User: How does this 78-residue minibinder sit on its target, a Roadblock/LAMTOR2 domain-containing protein from Nitrososphaerota?

Target: MGESKDDFLESFCKGVLEKDHFIRFAGISNHFGHLIATAYRKDLVPLMTHEETARYAVQAAIRAATRETFETKIGELQFSISRYGRLVRATIPIKSSGKNKFLLLLSFDVDAEADSIINKKILPYIAENKDYFM

Starting design: MNQKIAILHGLKQLLSRPEDTKKESKLDEYFSVVREQNKDNSLSEELIKSLEKSVKEIVKTGDKEKAKKLAEEVEKLI

In silico complex, binder last:
Amino acid sequence: MGESKDDFLESFCKGVLEKDHFIRFAGISNHFGHLIATAYRKDLVPLMTHEETARYAVQAAIRAATRETFETKIGELQFSISRYGRLVRATIPIKSSGKNKFLLLLSFDVDAEADSIINKKILPYIAENKDYFM
Amino acid sequence: MNQKIAILHGLKQLLSRPEDTKKESKLDEYFSVVREQNKDNSLSEELIKSLEKSVKEIVKTGDKEKAKKLAEEVEKLI
């Protein structure tokens, strides 16, 4: 297929949603939090506007940068999870084999087993597609 | 106080790949978030304006050496 990198990233986000019905949103940002691709669960009425989601992504990148400062001591940051009253969010750094760094940003229904979904379904999916994040 | 440190680490991360930032308008959104996080003014507005100007220039040119030098200056503020 003659997919561009942006087309791959959009398809990847849609693929993330297919991994578990509790996933509300999947987005990919560049290394400083600018959203490149997004997908929402079908028929979802988002809790946040497009602008609010874009601002959240930048905030998530800044938080990840802060957390990554300890990696030489406690190991690579794999993901972070934040529980809110109405949903659960996660941020997963993706280090491609090339020059690029990305963040995968997720939101889940509040009653989701987010840690389990990430470990059993999302991280393997990222690993299967790692070479395409170049 | 923690927001200051987070902002500064975010800027270092942004500067680590200046060539991957393709449009100045993407930086406007970024610095809007920075200003929102800096509500308590722990970083002076003069400093934020100076950093924004320098970052935009570096991204426009893709100048990795200037990015490295600015990141080193940002590190001194942490």

Model: Every structure and binding effect here is predicted by computation rather than measured. In binder helix 1, H9 rests against target A65, T66 and T69, while Q13 and L14 hydrogen-bond to target H31. The following loop puts R17 beside target H31, K99 and N100. Binder L14, T21, L27 and Y30 surround target F32. In binder helix 2, Y30 also covers target V58 and I62, while S32, V33 and E36 meet target R55.

User: What does H9F/E36A do?

Model: It scores below the start, with no reliable bound pose. The mutations replace the histidine facing target T66 and T69 and remove the salt bridge to target R55. Either could be responsible.

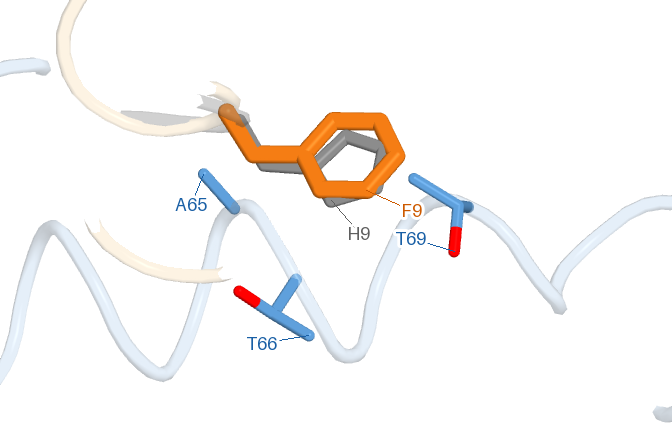
H9F is shown near target A65, T66 and T69, with the old side chain gray, the new one orange and target residues blue. Throughout, dashed lines are the polar contacts of just the one model drawn; some don't hold up in repeat predictions, and the text doesn't count them.

User: And E29L/V33N?

Model: This variant comes out behind the start in the prediction, and its placement is uncertain. Binder E29 only grazes the target, but V33 lies against target R55 and V58. Polar asparagine may suit that spot poorly, though the mutations are not separated.

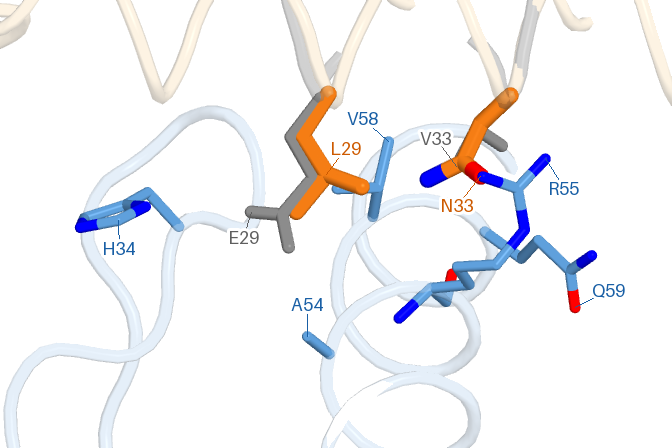
E29L/V33N is overlaid on the earlier pose, beside target H34, A54, R55 and V58.

User: What about Q13N?

Model: Q13N scores far above the start and becomes the current lead. Asparagine keeps the contact with target A65 and the hydrogen bond to the backbone of target H31, and its own backbone now bonds to H31 too. The shorter amide may let helix 1 settle closer.

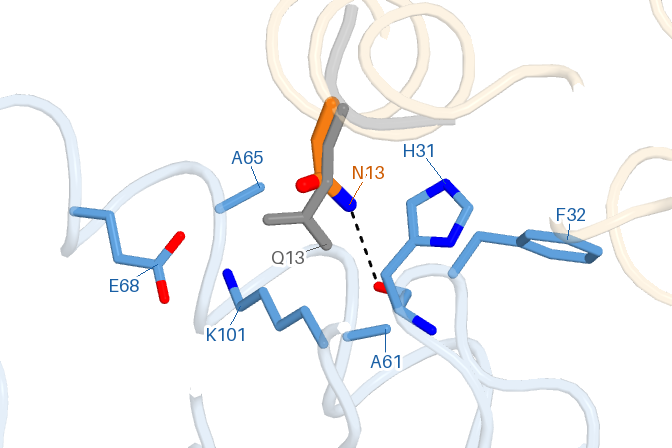
Q13N appears with target H31, F32 and A65.

User: How does E19D fare?

Model: It is computed to be strongly favorable and is carried forward. Glutamate at this binder loop position has no lasting contact, whereas the shorter aspartate touches target F32. Binder T21 leaves F32 and binder E29 gains a hydrogen bond to target H34, so the benefit may reflect a wider adjustment.

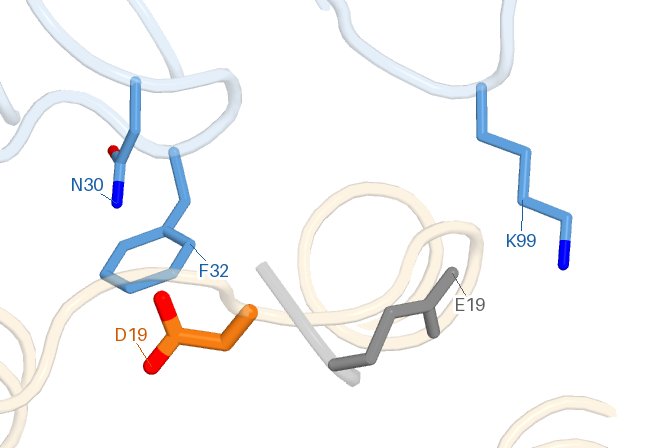
E19D is drawn with target N30, F32 and K99.

User: What happens with A6T/L14F?

Model: It falls far behind the current lead in the prediction, without a dependable pose. Binder A6 barely reaches the target, while L14 engages target H31 and F32. Added bulk on helix 1 might disturb the fit, but neither mutation can be singled out.

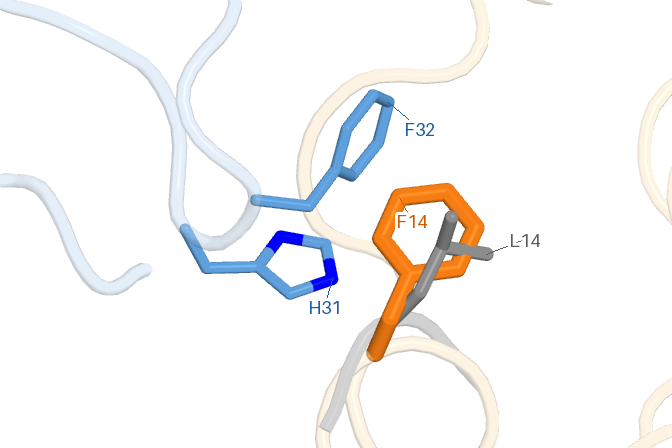
L14F is overlaid on the earlier pose, near target H31 and F32.

User: And K26Q/Q37L?

Model: This pair comes out ahead in the prediction, and both mutations stay. Binder position 26 still touches target F32 and H34, now without a positive charge. Binder L37 settles against target I62, which glutamine only brushes, a plausible hydrophobic gain, though either mutation could contribute. Binder D19 and L27 lose contact with target F32.

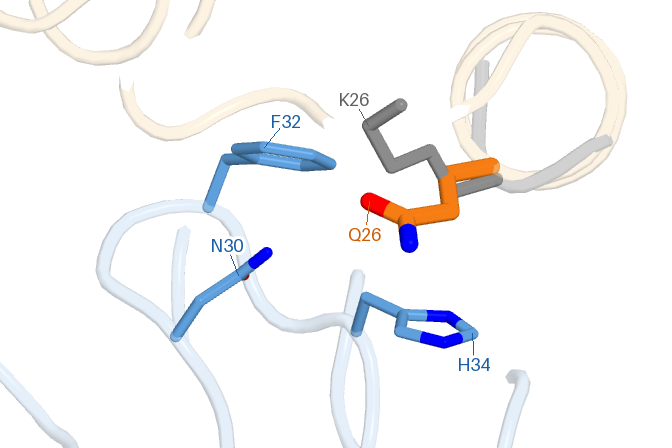
K26Q is shown beside target N30, F32 and H34.

User: What does M1N/R17Y change?

Model: It scores about level with the current lead and is not kept. Binder position 1 lets go of target T66. Tyrosine, like arginine, lies against target H31 and K101, but trades a hydrogen bond to target K99's backbone for contact with neighboring N100.

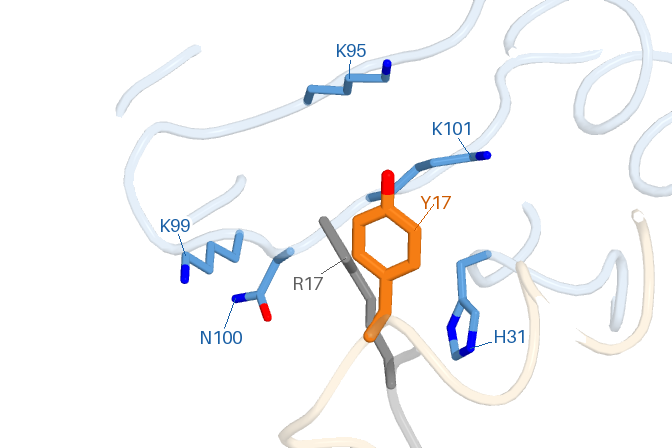
R17Y appears among target H31, K99, N100 and K101.

User: How about T21V?

Model: It is computed to be neutral, so the current lead stands. Threonine and valine are similar in shape, and both touch target F32, suggesting that the hydroxyl matters little.

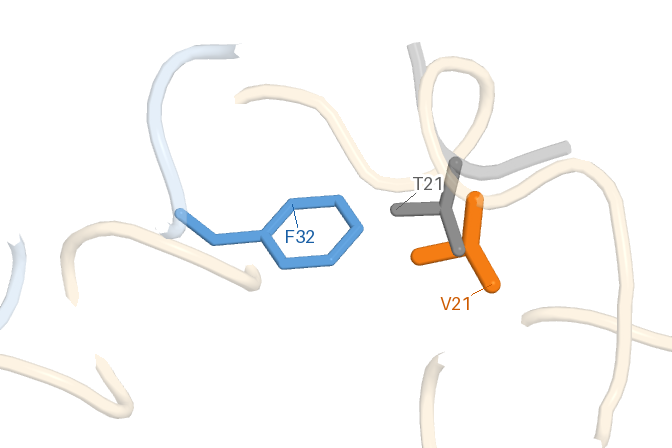
T21V is drawn beside target F32.

User: And A6P/E29F?

Model: The prediction is essentially unchanged, and the pair is set aside. Proline, like alanine, only skims target I62 and T66. Binder F29 gives up the hydrogen bond to target H34 and spreads over target A54, R55 and V58, possibly an even exchange.

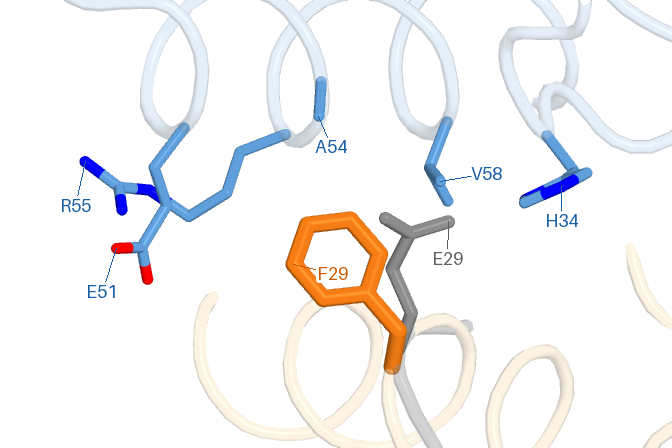
E29F is shown with target H34, A54, R55 and V58.

User: What does S16H do?

Model: S16H scores below the current lead. The serine, at the end of binder helix 1, grazes target H31, and histidine finds no steady partner. So small a contact change does not explain the drop.

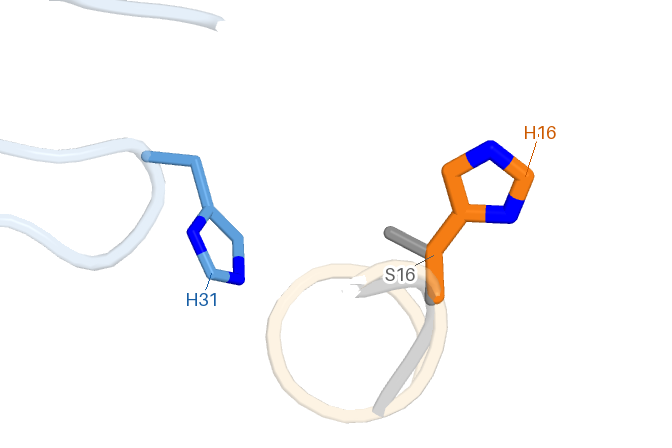
S16H appears near target H31.

User: What about A6L/L14V/R17S/L37M?

Model: Together they are computed to be unfavorable. Binder L6 gains target T66, binder M37 adds target Q59, and binder V14 retains leucine's partners. Serine, however, loses nearly all of arginine's reach to target H31, K99 and K101, a plausible but unisolated cause.

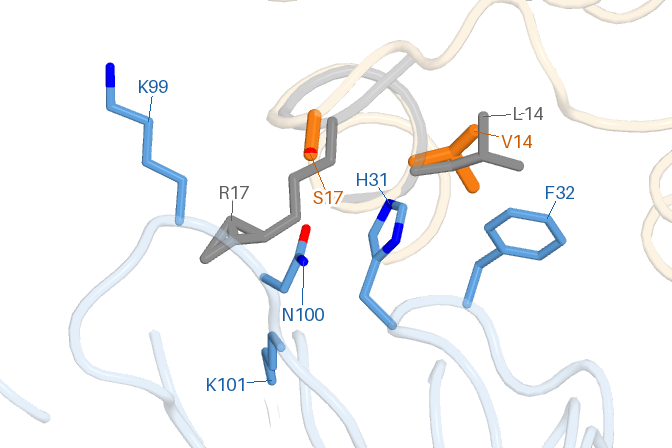
R17S and L14V are drawn with target H31, F32, K99 and K101.

User: And E29F alone?

Model: It ties with the current lead in the prediction and is not adopted. Again the ring covers target A54, R55 and V58. Glutamate's hydrogen bond to target H34 disappears, but binder Q26 supplies one, perhaps compensating.

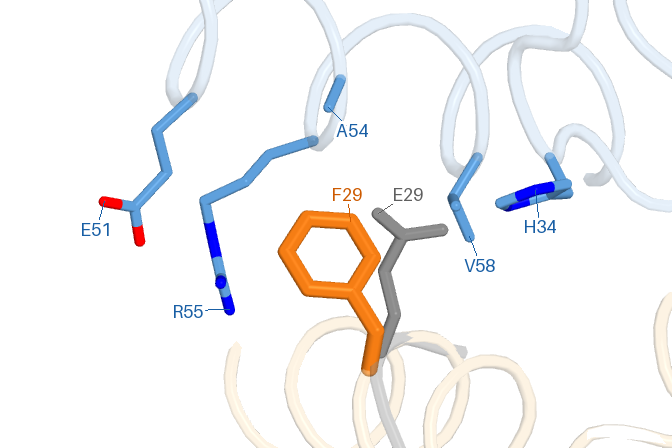
E29F appears beside target H34, A54, R55 and V58.

User: How does N13K/L14F/R17N/T21V compare?

Model: It comes out behind in the prediction. Binder K13 gains a salt bridge to target E68, and binder F14 and V21 still touch target F32. Binder N17, though, loses target K99 and K101 and scarcely reaches H31. That loss may outweigh the new charge pair, but the other mutations could also cost something.

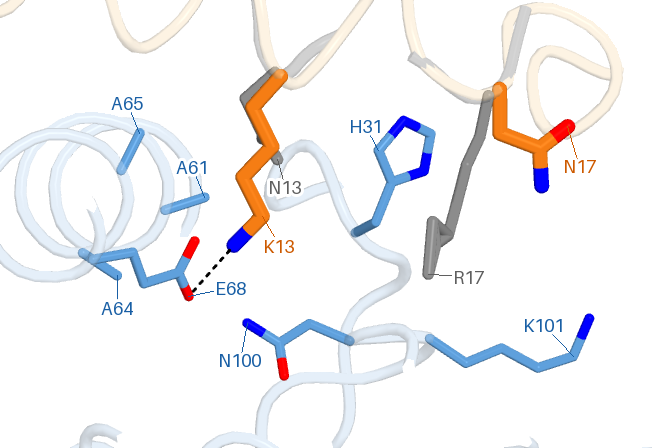
N13K and R17N are shown with target H31, A65, E68 and K101.

User: What happens with I7Y?

Model: It scores far below the current lead. Both side chains merely brush target I62, so the contacts offer no explanation. A large aromatic ring might disrupt the binder's own helix packing.

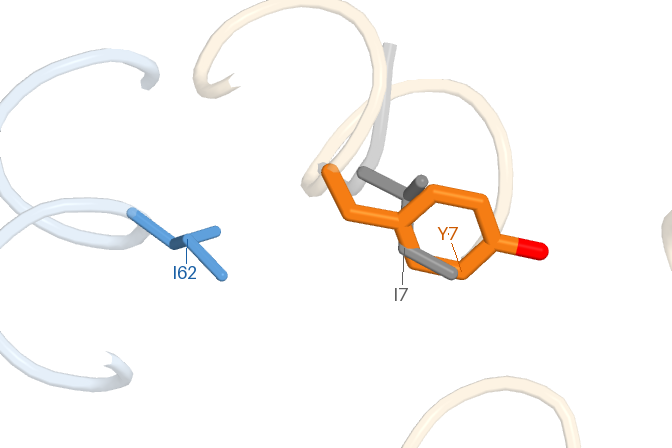
I7Y is drawn near target I62.

User: And H9S/Y30Q?

Model: This variant is computed to be strongly unfavorable. Serine touches target A65 in place of T66 and T69, while glutamine hardly reaches target F32, V58 and I62. Uncovering that hydrophobic patch is probably costly, although both rings are removed at once.

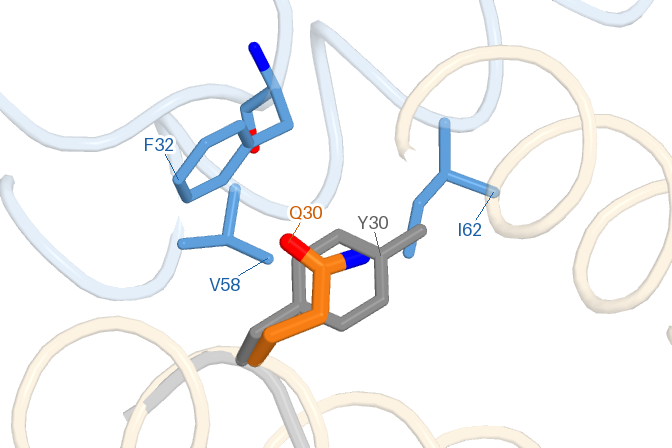
Y30Q appears with target F32, V58 and I62.

User: What about A6P/D19E/T21V/E29F?

Model: It scores above the current lead and replaces it. Binder F29 covers target A54, R55 and V58, and binder V21 stays on target F32. Binder P6 remains marginal, and neither acid at position 19 holds a contact. Elsewhere, binder H9 gains target A65, binder D20 hydrogen-bonds to target H31, and binder R17 shifts from target K99 and K101 to N100. Since A6P/E29F and T21V are each neutral, the gain could come from the return to E19 or from the combination.

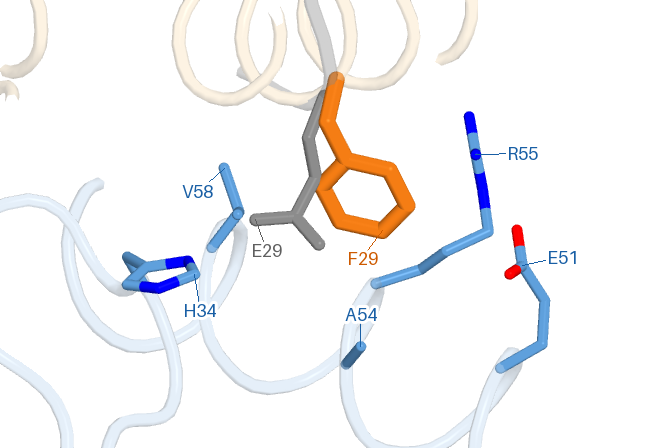
E29F is drawn among target H34, A54, R55 and V58.

User: How does I7M/L14I/R17V/E36A fare?

Model: It lands far behind in the prediction. Binder M7 still only grazes target I62, but binder I14 lacks the backbone hydrogen bond to target H31, binder V17 loses target N100, and binder A36 cannot form the salt bridge to target R55. These losses may add up.

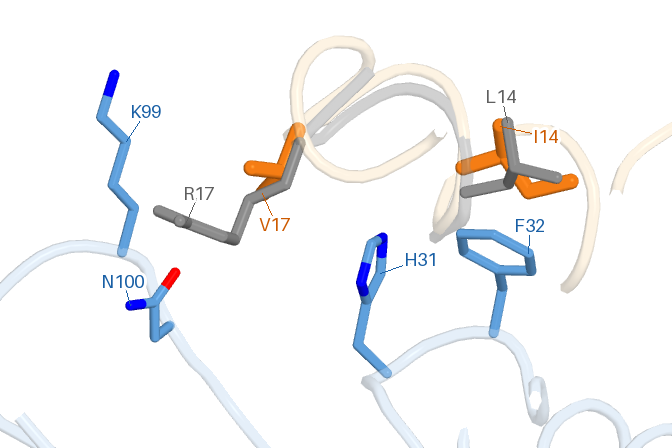
R17V and L14I are shown near target H31, F32, K99 and N100.

User: And V21I?

Model: V21I scores about the same as the current lead, so valine stays. Both residues touch target F32, and the extra carbon brings no evident net benefit.

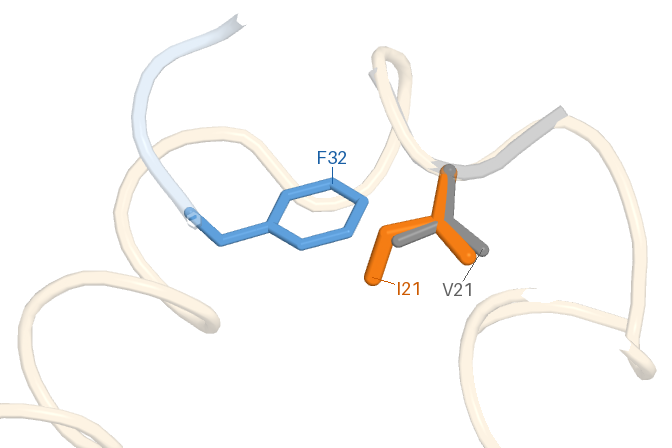
V21I appears beside target F32.

User: Which design is best overall?

Model: The one carrying A6P/Q13N/T21V/K26Q/E29F/Q37L scores far above the start and has a confidently predicted interface.

Its sequence: MNQKIPILHGLKNLLSRPEDVKKESQLDFYFSVVRELNKDNSLSEELIKSLEKSVKEIVKTGDKEKAKKLAEEVEKLI

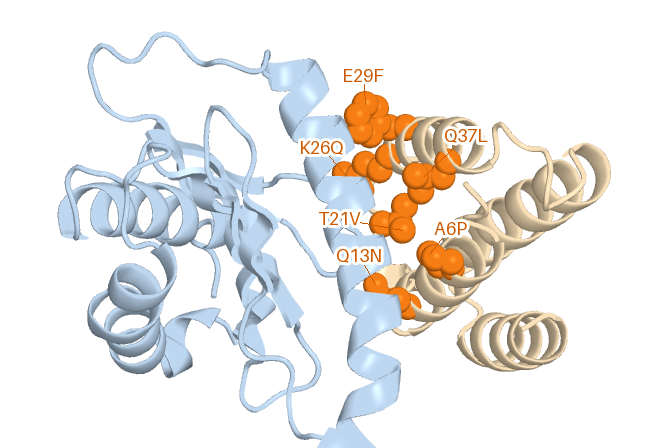
The whole complex shows the target in pale blue and the binder in pale orange, with side chains that differ from the start as orange spheres.

User: What does this target want from a binder?

Model: The predictions favor hydrogen bonds around target H31 next to nonpolar cover over target F32, V58 and I62. On the binder, the short amide of N13 has the clearest support. Evidence from combined mutations points to histidine at 9, leucine at 14 and 37, an aromatic ring at 30, valine at 33, and an acid at 36 facing target R55. Binder position 17 seems to need reach, as arginine or tyrosine provides. Position 21 accepts threonine, valine or isoleucine, and 29 takes glutamate or phenylalanine.

The predictions disfavor I7Y and S16H, even though those binder positions hardly touch the target. They also go against variants that shorten binder R17, strip the rings from H9 and Y30, or remove the charge of E36.